Scientist: What stands out at this site on the bacterial small ribosomal subunit protein bS18?

Colleague: A methionine in a target helix, against which the starting antibody Fv gathers two leucines and a tryptophan. All structures and outcomes here come from prediction, not measurement.

Scientist: The target sequence is: MAKTGYRRFRPRVKVCYFCKEKIEEIDYKDVETLKKFLTPRGKILPRRNTGVCAKHQRQLARAIKRAREMALLPYIVY

The starting Fv is: VH: QVQLVQSGAEVKKPGASVKVSCKAFGYTFTKSLIHWVRQAPGQGLEWVGWILPKDGFTNYAQKFQGRVTMTRDTSISTAYMELSRLRSDDTAVYYCARRRLDIPALDIWGQGTMVTVSS VL: DIQMTQSPSSVSASVGDRVTIACRASESIDKALNWYQQRPGKAPQLLIYAASKLQSGVPSRFSGSGSGTDFTLTINSLQPEDFATYYCQQIYIGKLTFGGGTKLEIK

Predicted structure:
Amino acid sequence: MAKTGYRRFRPRVKVCYFCKEKIEEIDYKDVETLKKFLTPRGKILPRRNTGVCAKHQRQLARAIKRAREMALLPYIVY
Amino acid sequence: QVQLVQSGAEVKKPGASVKVSCKAFGYTFTKSLIHWVRQAPGQGLEWVGWILPKDGFTNYAQKFQGRVTMTRDTSISTAYMELSRLRSDDTAVYYCARRRLDIPALDIWGQGTMVTVSS
Amino acid sequence: DIQMTQSPSSVSASVGDRVTIACRASESIDKALNWYQQRPGKAPQLLIYAASKLQSGVPSRFSGSGSGTDFTLTINSLQPEDFATYYCQQIYIGKLTFGGGTKLEIK
């Protein structure tokens, strides 16, 4: 009687882009990749929206900050 | 005291190359960028490019792509800018300037190096 | 590339005057704008960064304002040593660009 309900109610698993692409360290110079993880206003998308793992999220934040400092991404003053 | 000291004036013929040096004092050379900015006589400031001394990564203005090379020697805290295939409109004062990574501005400038290109 | 337009290209004023110099960006640069002073025969010096923040050692008679595309540099109570050319500069994205400069002449 129980159920097969587990399959029906399993949440969709988001895969970390950087793990899937086998990227161990995020390069701040790879602007096109970094842009995939920014809002139109240039803020970093939250992990729940992207599925980026905790390790890569910390690297991503650091890479985006550096790219902004280098004028490779928009420098935004909050 | 923080300062940038540049190499002396140069006179070159069209078609030659010039290499200007910029030696840093009083700060950790690898923790800042070095920008190069030039100024033709009577003209405004023109950005040439920058180098990050830590890893040698560079970014050049499109106008100078293919003619400019920026390098550094971290053992002597010195940045270099080499401009090839010189022409008369490259006559200018060439400045190096520091940009700290945490402040988006050119806060310390070298004294400038006059490069004259004439036949 | 982001174009920076300064106005006026030159201005004459007397000691004690208030002078305002304008800088306009071709697209929004938020507050990523710097101001430099260049005295004749000297290297440029940073005055203001992030549109309005005074660099250390710069007199308080200098102030900057603006955000987006329109920026101003204001000099209150002009002094003889303020005779110089002033440049704005964007550092928002891409390849850095300077304004054309504003030459301030003391009457």

Colleague: That methionine is Met70. Numbering runs sequentially along each chain. H: and L: mark the antibody's heavy and light chains, and residues without a prefix belong to the target.

Scientist: We begin with H:L52Y in CDR-H2, where the leucine rests against Met70. What happens?

Colleague: Predicted affinity increases, and the mutation is kept. H:Tyr52 still touches Met70, but also reaches Tyr28 and hydrogen-bonds to Arg66, while H:Leu101 gains contact with Arg66. The broad ring probably covers this patch better than leucine does.

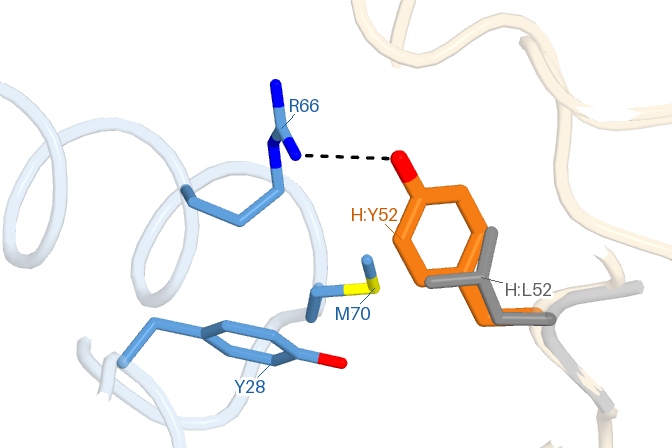
H:L52Y beside Tyr28, Arg66 and Met70, with the old side chain gray, the new one orange and target residues blue. Throughout, dashed lines are the polar contacts of just the one model drawn; the text follows the consensus of the predictions, so the two can differ.

Scientist: In CDR-L3, L:Tyr92 lies against Pro74 and Tyr75, and its backbone hydrogen-bonds to that of Tyr75. What about L:Y92L?

Colleague: It is predicted to bind far worse, so tyrosine stays. The complex cannot be modelled reliably, leaving only the inference that leucine is a poor substitute for a flat ring against this target loop.

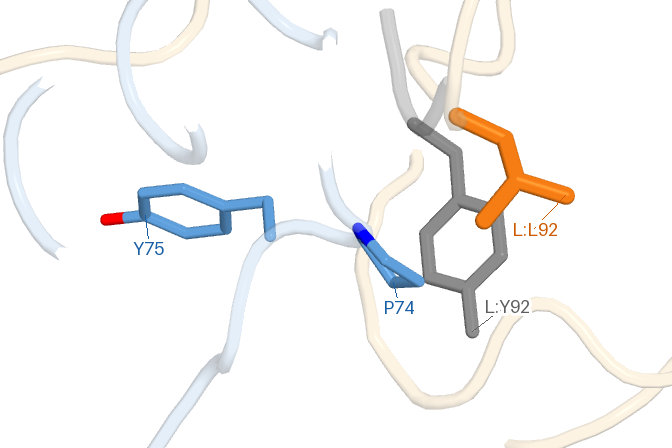
L:Y92L with target Pro74 and Tyr75.

Scientist: H:Arg99, in CDR-H3, hydrogen-bonds to the backbone of Glu69. How does H:R99K fare?

Colleague: It is expected to help, and it joins the best design so far. Lysine makes the same bond, so the contacts don't explain the gain. A slimmer polar side chain may simply fit more easily.

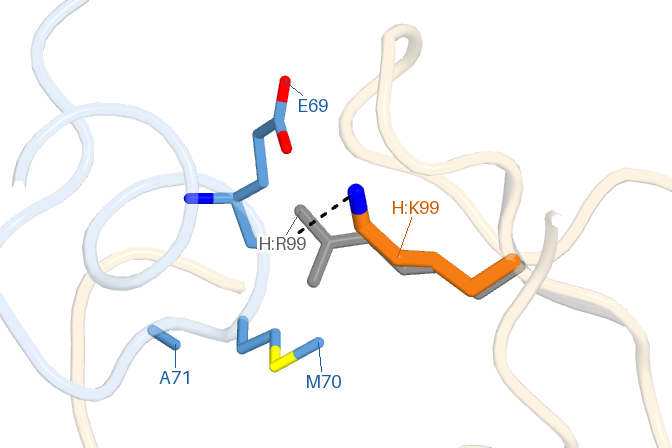
H:R99K with target Glu69, Met70 and Ala71.

Scientist: And L:G94V? That CDR-L3 glycine shares a backbone hydrogen bond with Ala71.

Colleague: The valine version is predicted to bind better and is carried forward. The bond survives, and the new side chain nestles against Ala71 and Leu72. H:Trp50 also gains a hydrogen bond to the Met70 backbone, although L:Asp30, L:Lys31 and L:Ala50 lose touch with Val77. The added nonpolar packing and hydrogen bond seem to outweigh those losses near the target's tail.

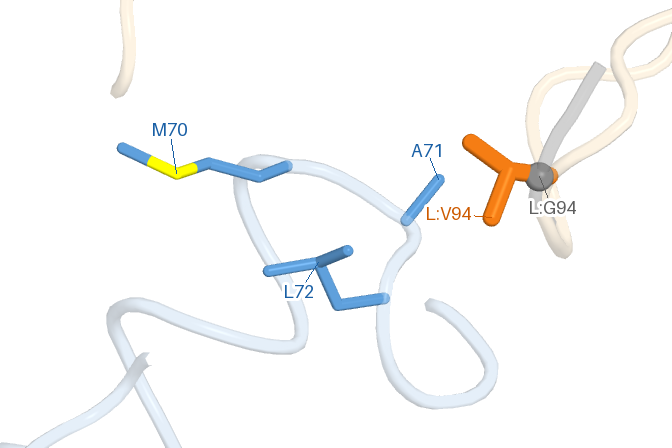
L:G94V with target Met70, Ala71 and Leu72.

Scientist: The next round returns to L:Tyr92, with its Pro74 and Tyr75 contacts. What does L:Y92I do?

Colleague: Predicted affinity decreases, and the mutation is dropped. Isoleucine reaches Pro74 but loses both the packing and the backbone bond with Tyr75. H:Pro104 also leaves Tyr75, H:Tyr52 loses its bond to Arg66, and a Leu72 contact passes from L:Val94 to L:Ile93. With two aliphatic replacements faring poorly, the tyrosine likely helps seat this loop.

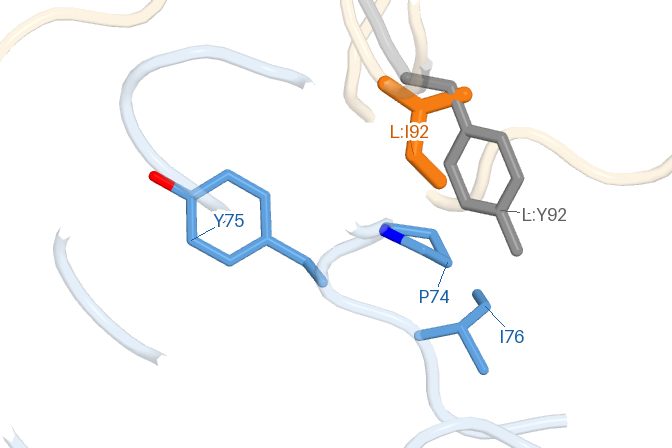
L:Y92I with target Pro74, Tyr75 and Ile76.

Scientist: H:K54D reverses a charge in CDR-H2, at a lysine with no lasting target contact. Does it matter?

Colleague: It is predicted to be harmless, but brings no gain, so lysine remains. Aspartate doesn't engage the target either, which probably explains the tolerance. H:Tyr52 loses its Tyr28 contact at no evident cost.

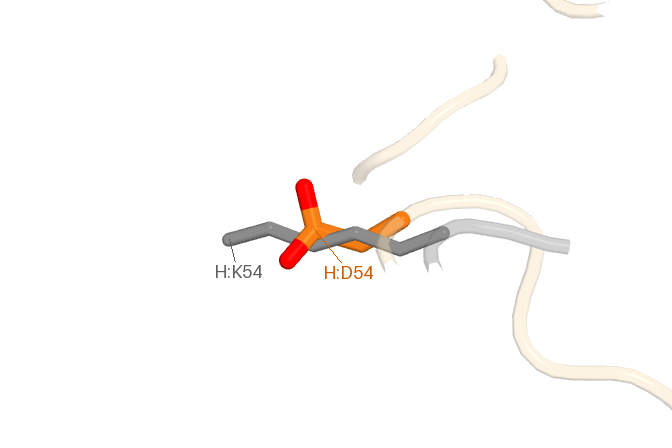
H:K54D, with no target residue near enough to draw.

Scientist: What of H:K99F, replacing the lysine that bonds to the Glu69 backbone?

Colleague: That is expected to hurt badly, and it is not kept. No dependable binding arrangement emerges. Phenylalanine's side chain cannot donate a hydrogen bond, and its rigid bulk may crowd this polar spot.

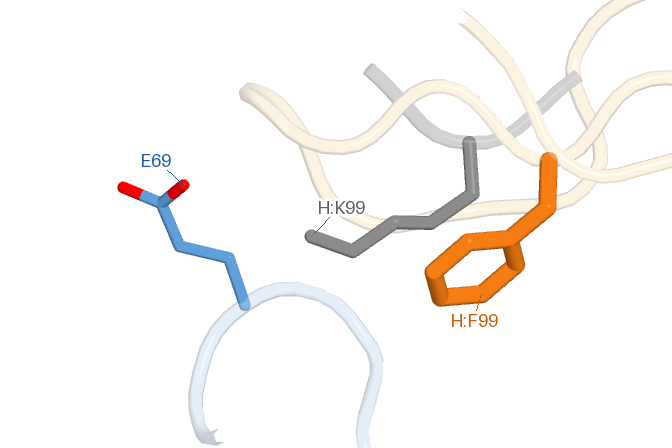
H:K99F with target Glu69.

Scientist: L:Ala32, in CDR-L1, sits against Tyr75. What follows from L:A32G?

Colleague: Predicted affinity is about the same, and alanine stays. Glycine only grazes Tyr75, while L:Asp30 regains a hydrogen bond to the Val77 backbone. Perhaps the methyl group contributes little, or that bond offsets its loss.

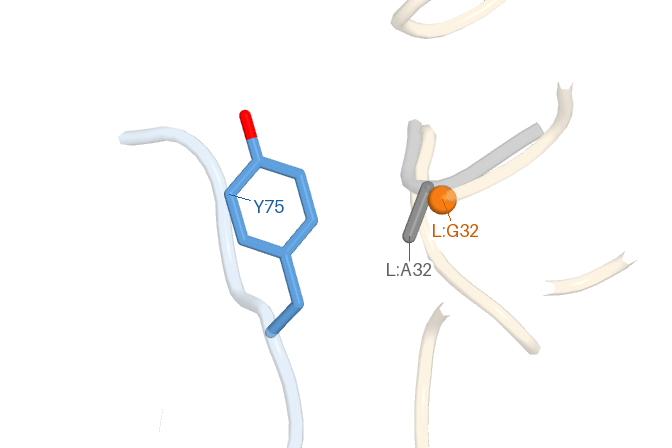
L:A32G with target Tyr75.

Scientist: H:F57Y adds a hydroxyl to a CDR-H2 ring that touches Tyr28, Lys29 and Leu72. What is the result?

Colleague: The change is predicted to be neutral and is not adopted. Tyrosine meets the same three residues, suggesting that the ring does the work and the hydroxyl is merely accommodated.

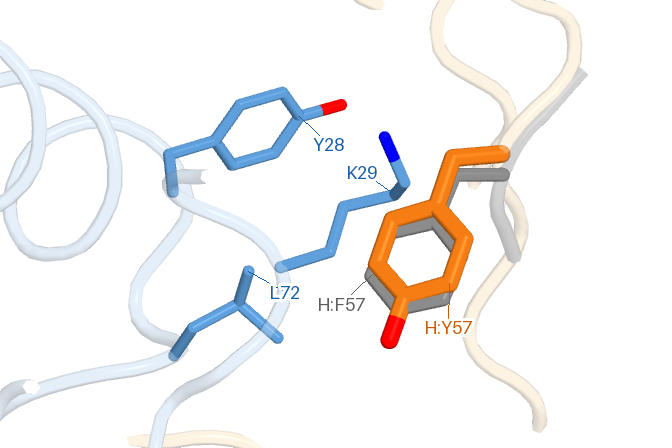
H:F57Y with target Tyr28, Lys29 and Leu72.

Scientist: H:Tyr52 contacts Tyr28 and Met70 and bonds to Arg66. How does H:Y52L compare with the best design so far?

Colleague: It is predicted to bind worse, so tyrosine is retained. Leucine touches only Met70, while H:Leu101 slips off Met70 and L:Val94 off Leu72. CDR-L1 picks up contacts with Ile76 and Val77, but these apparently don't compensate. The preference from the first round holds with the other mutations present.

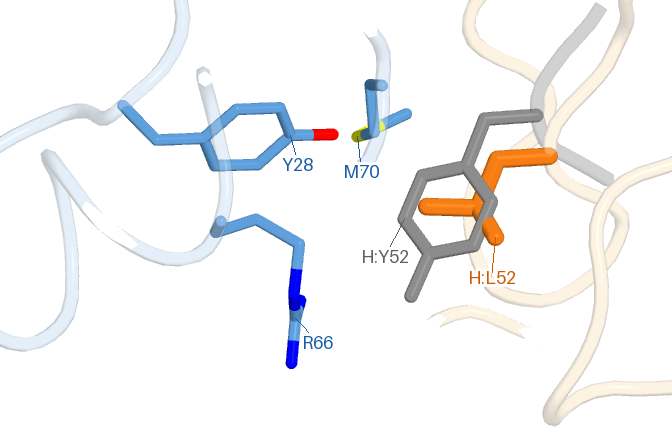
H:Y52L with target Tyr28, Arg66 and Met70.

Scientist: Back at H:Lys99 and its bond to the Glu69 backbone, what does H:K99N do?

Colleague: Predicted binding hardly changes, and lysine stays. Asparagine makes only glancing contact with Glu69, so neither the bond nor the positive charge looks essential. Since lysine and asparagine both outdo arginine and phenylalanine, the position seems to suit a polar side chain without a bulky end.

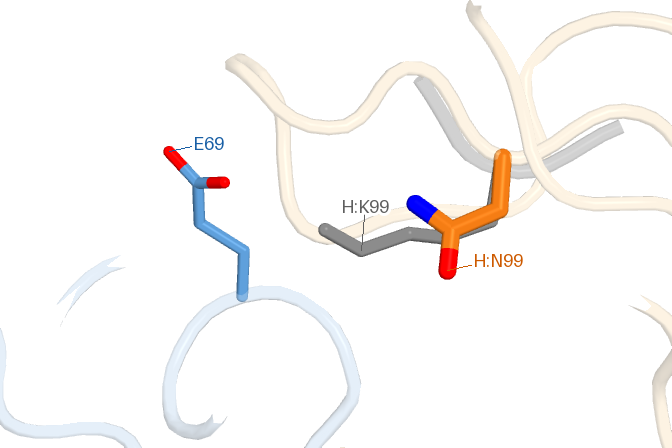
H:K99N with target Glu69.

Scientist: H:Asp55, in CDR-H2, hydrogen-bonds to Tyr28 and forms a salt bridge with Lys29. What about H:D55I?

Colleague: Predicted affinity decreases sharply, so aspartate is kept. The variant has no trustworthy placement on the target. Isoleucine can make neither polar interaction, and it would presumably leave the charge of Lys29 without a partner.

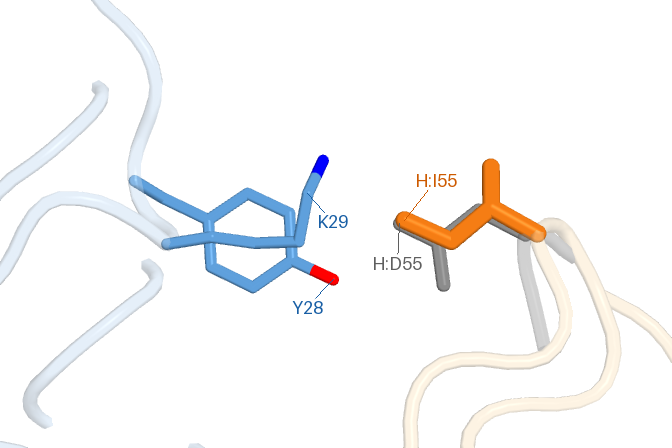
H:D55I laid onto the earlier design's pose, with target Tyr28 and Lys29.

Scientist: And H:D55Y, at that same partner of Tyr28 and Lys29?

Colleague: It too is predicted to be very harmful, and is discarded. Its contacts are too uncertain to describe. Tyrosine can hydrogen-bond, but it is large and uncharged, so aspartate's charge, its compactness or both probably matter.

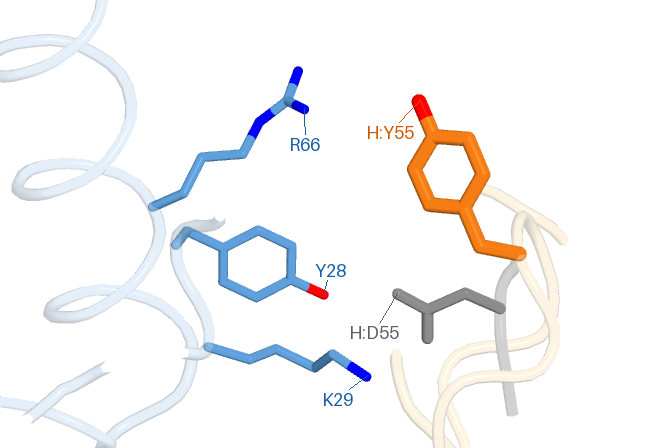
H:D55Y with target Tyr28, Lys29 and Arg66.

Scientist: H:Y52F removes the hydroxyl from the tyrosine that touches Tyr28 and Met70 and bonds to Arg66. How does it do?

Colleague: It is predicted to bind about equally well, leaving the best design so far unchanged. Phenylalanine keeps only the Met70 contact, and L:Asp30 gains a bond to the Val77 backbone. Tyrosine's advantage over leucine therefore seems to come from the aromatic ring more than from the Arg66 bond.

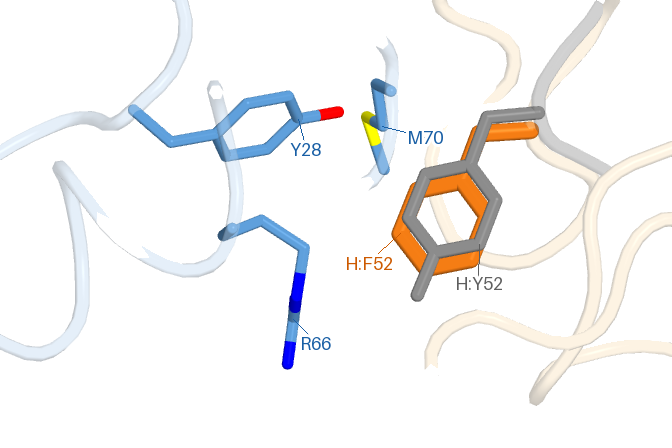
H:Y52F with target Tyr28, Arg66 and Met70.

Scientist: L:Ile93, in CDR-L3, presses against Leu73 and Pro74. What happens with L:I93S?

Colleague: This variant is predicted to bind far worse, and isoleucine stays. Serine loses both contacts and only brushes Ala71. H:Trp50 gives up its Met70 backbone bond and its Leu72 contact, H:Pro104 leaves Tyr75, and H:Lys54 comes close to the similarly charged Arg66. Losing this hydrophobic support may unsettle the wider interface.

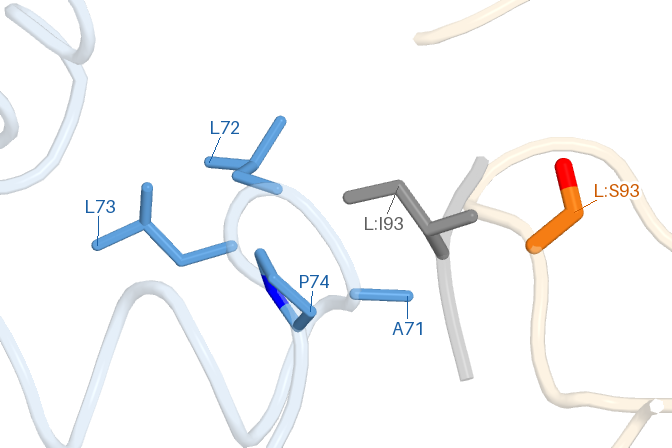
L:I93S with target Ala71, Leu72, Leu73 and Pro74.

Scientist: Which design is best overall?

Colleague: The one carrying H:L52Y, H:R99K and L:G94V. It is predicted to bind far better than the start, with a confidently modelled interface. Its sequence is: VH: QVQLVQSGAEVKKPGASVKVSCKAFGYTFTKSLIHWVRQAPGQGLEWVGWIYPKDGFTNYAQKFQGRVTMTRDTSISTAYMELSRLRSDDTAVYYCARKRLDIPALDIWGQGTMVTVSS VL: DIQMTQSPSSVSASVGDRVTIACRASESIDKALNWYQQRPGKAPQLLIYAASKLQSGVPSRFSGSGSGTDFTLTINSLQPEDFATYYCQQIYIVKLTFGGGTKLEIK

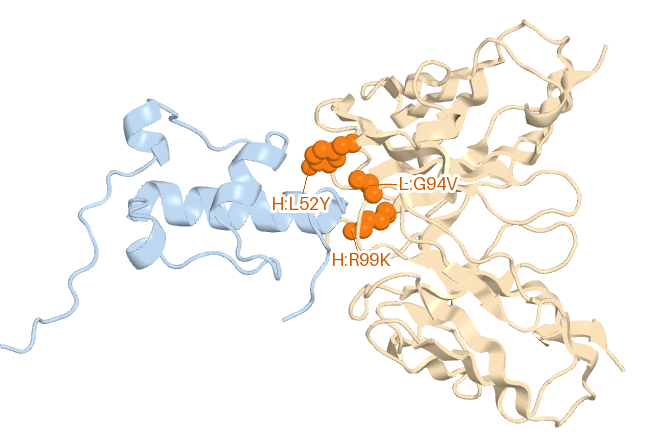
The final complex, with the target pale blue, the binder pale orange and side chains that differ from the start as orange spheres.

Scientist: So what does this target want from a binder?

Colleague: The predictions favor nonpolar cover for Met70, supplied by H:Leu33, H:Trp50, H:Leu101 and an aromatic ring at H:52. Beside Tyr28 and Lys29, they favor the small, acidic H:Asp55 and either phenylalanine or tyrosine at H:57. Along the loop from Ala71 to Tyr75, they favor backbone hydrogen bonds supported by aromatic L:Tyr92 and hydrophobic L:Ile93 and L:Val94. A slim polar residue suits H:99, while H:54 and L:32 each tolerate the one change tried.

They argue against leucine at H:52, isoleucine or tyrosine at H:55, bulky ends at H:99, aliphatic replacements at L:92, serine at L:93 and a bare glycine at L:94.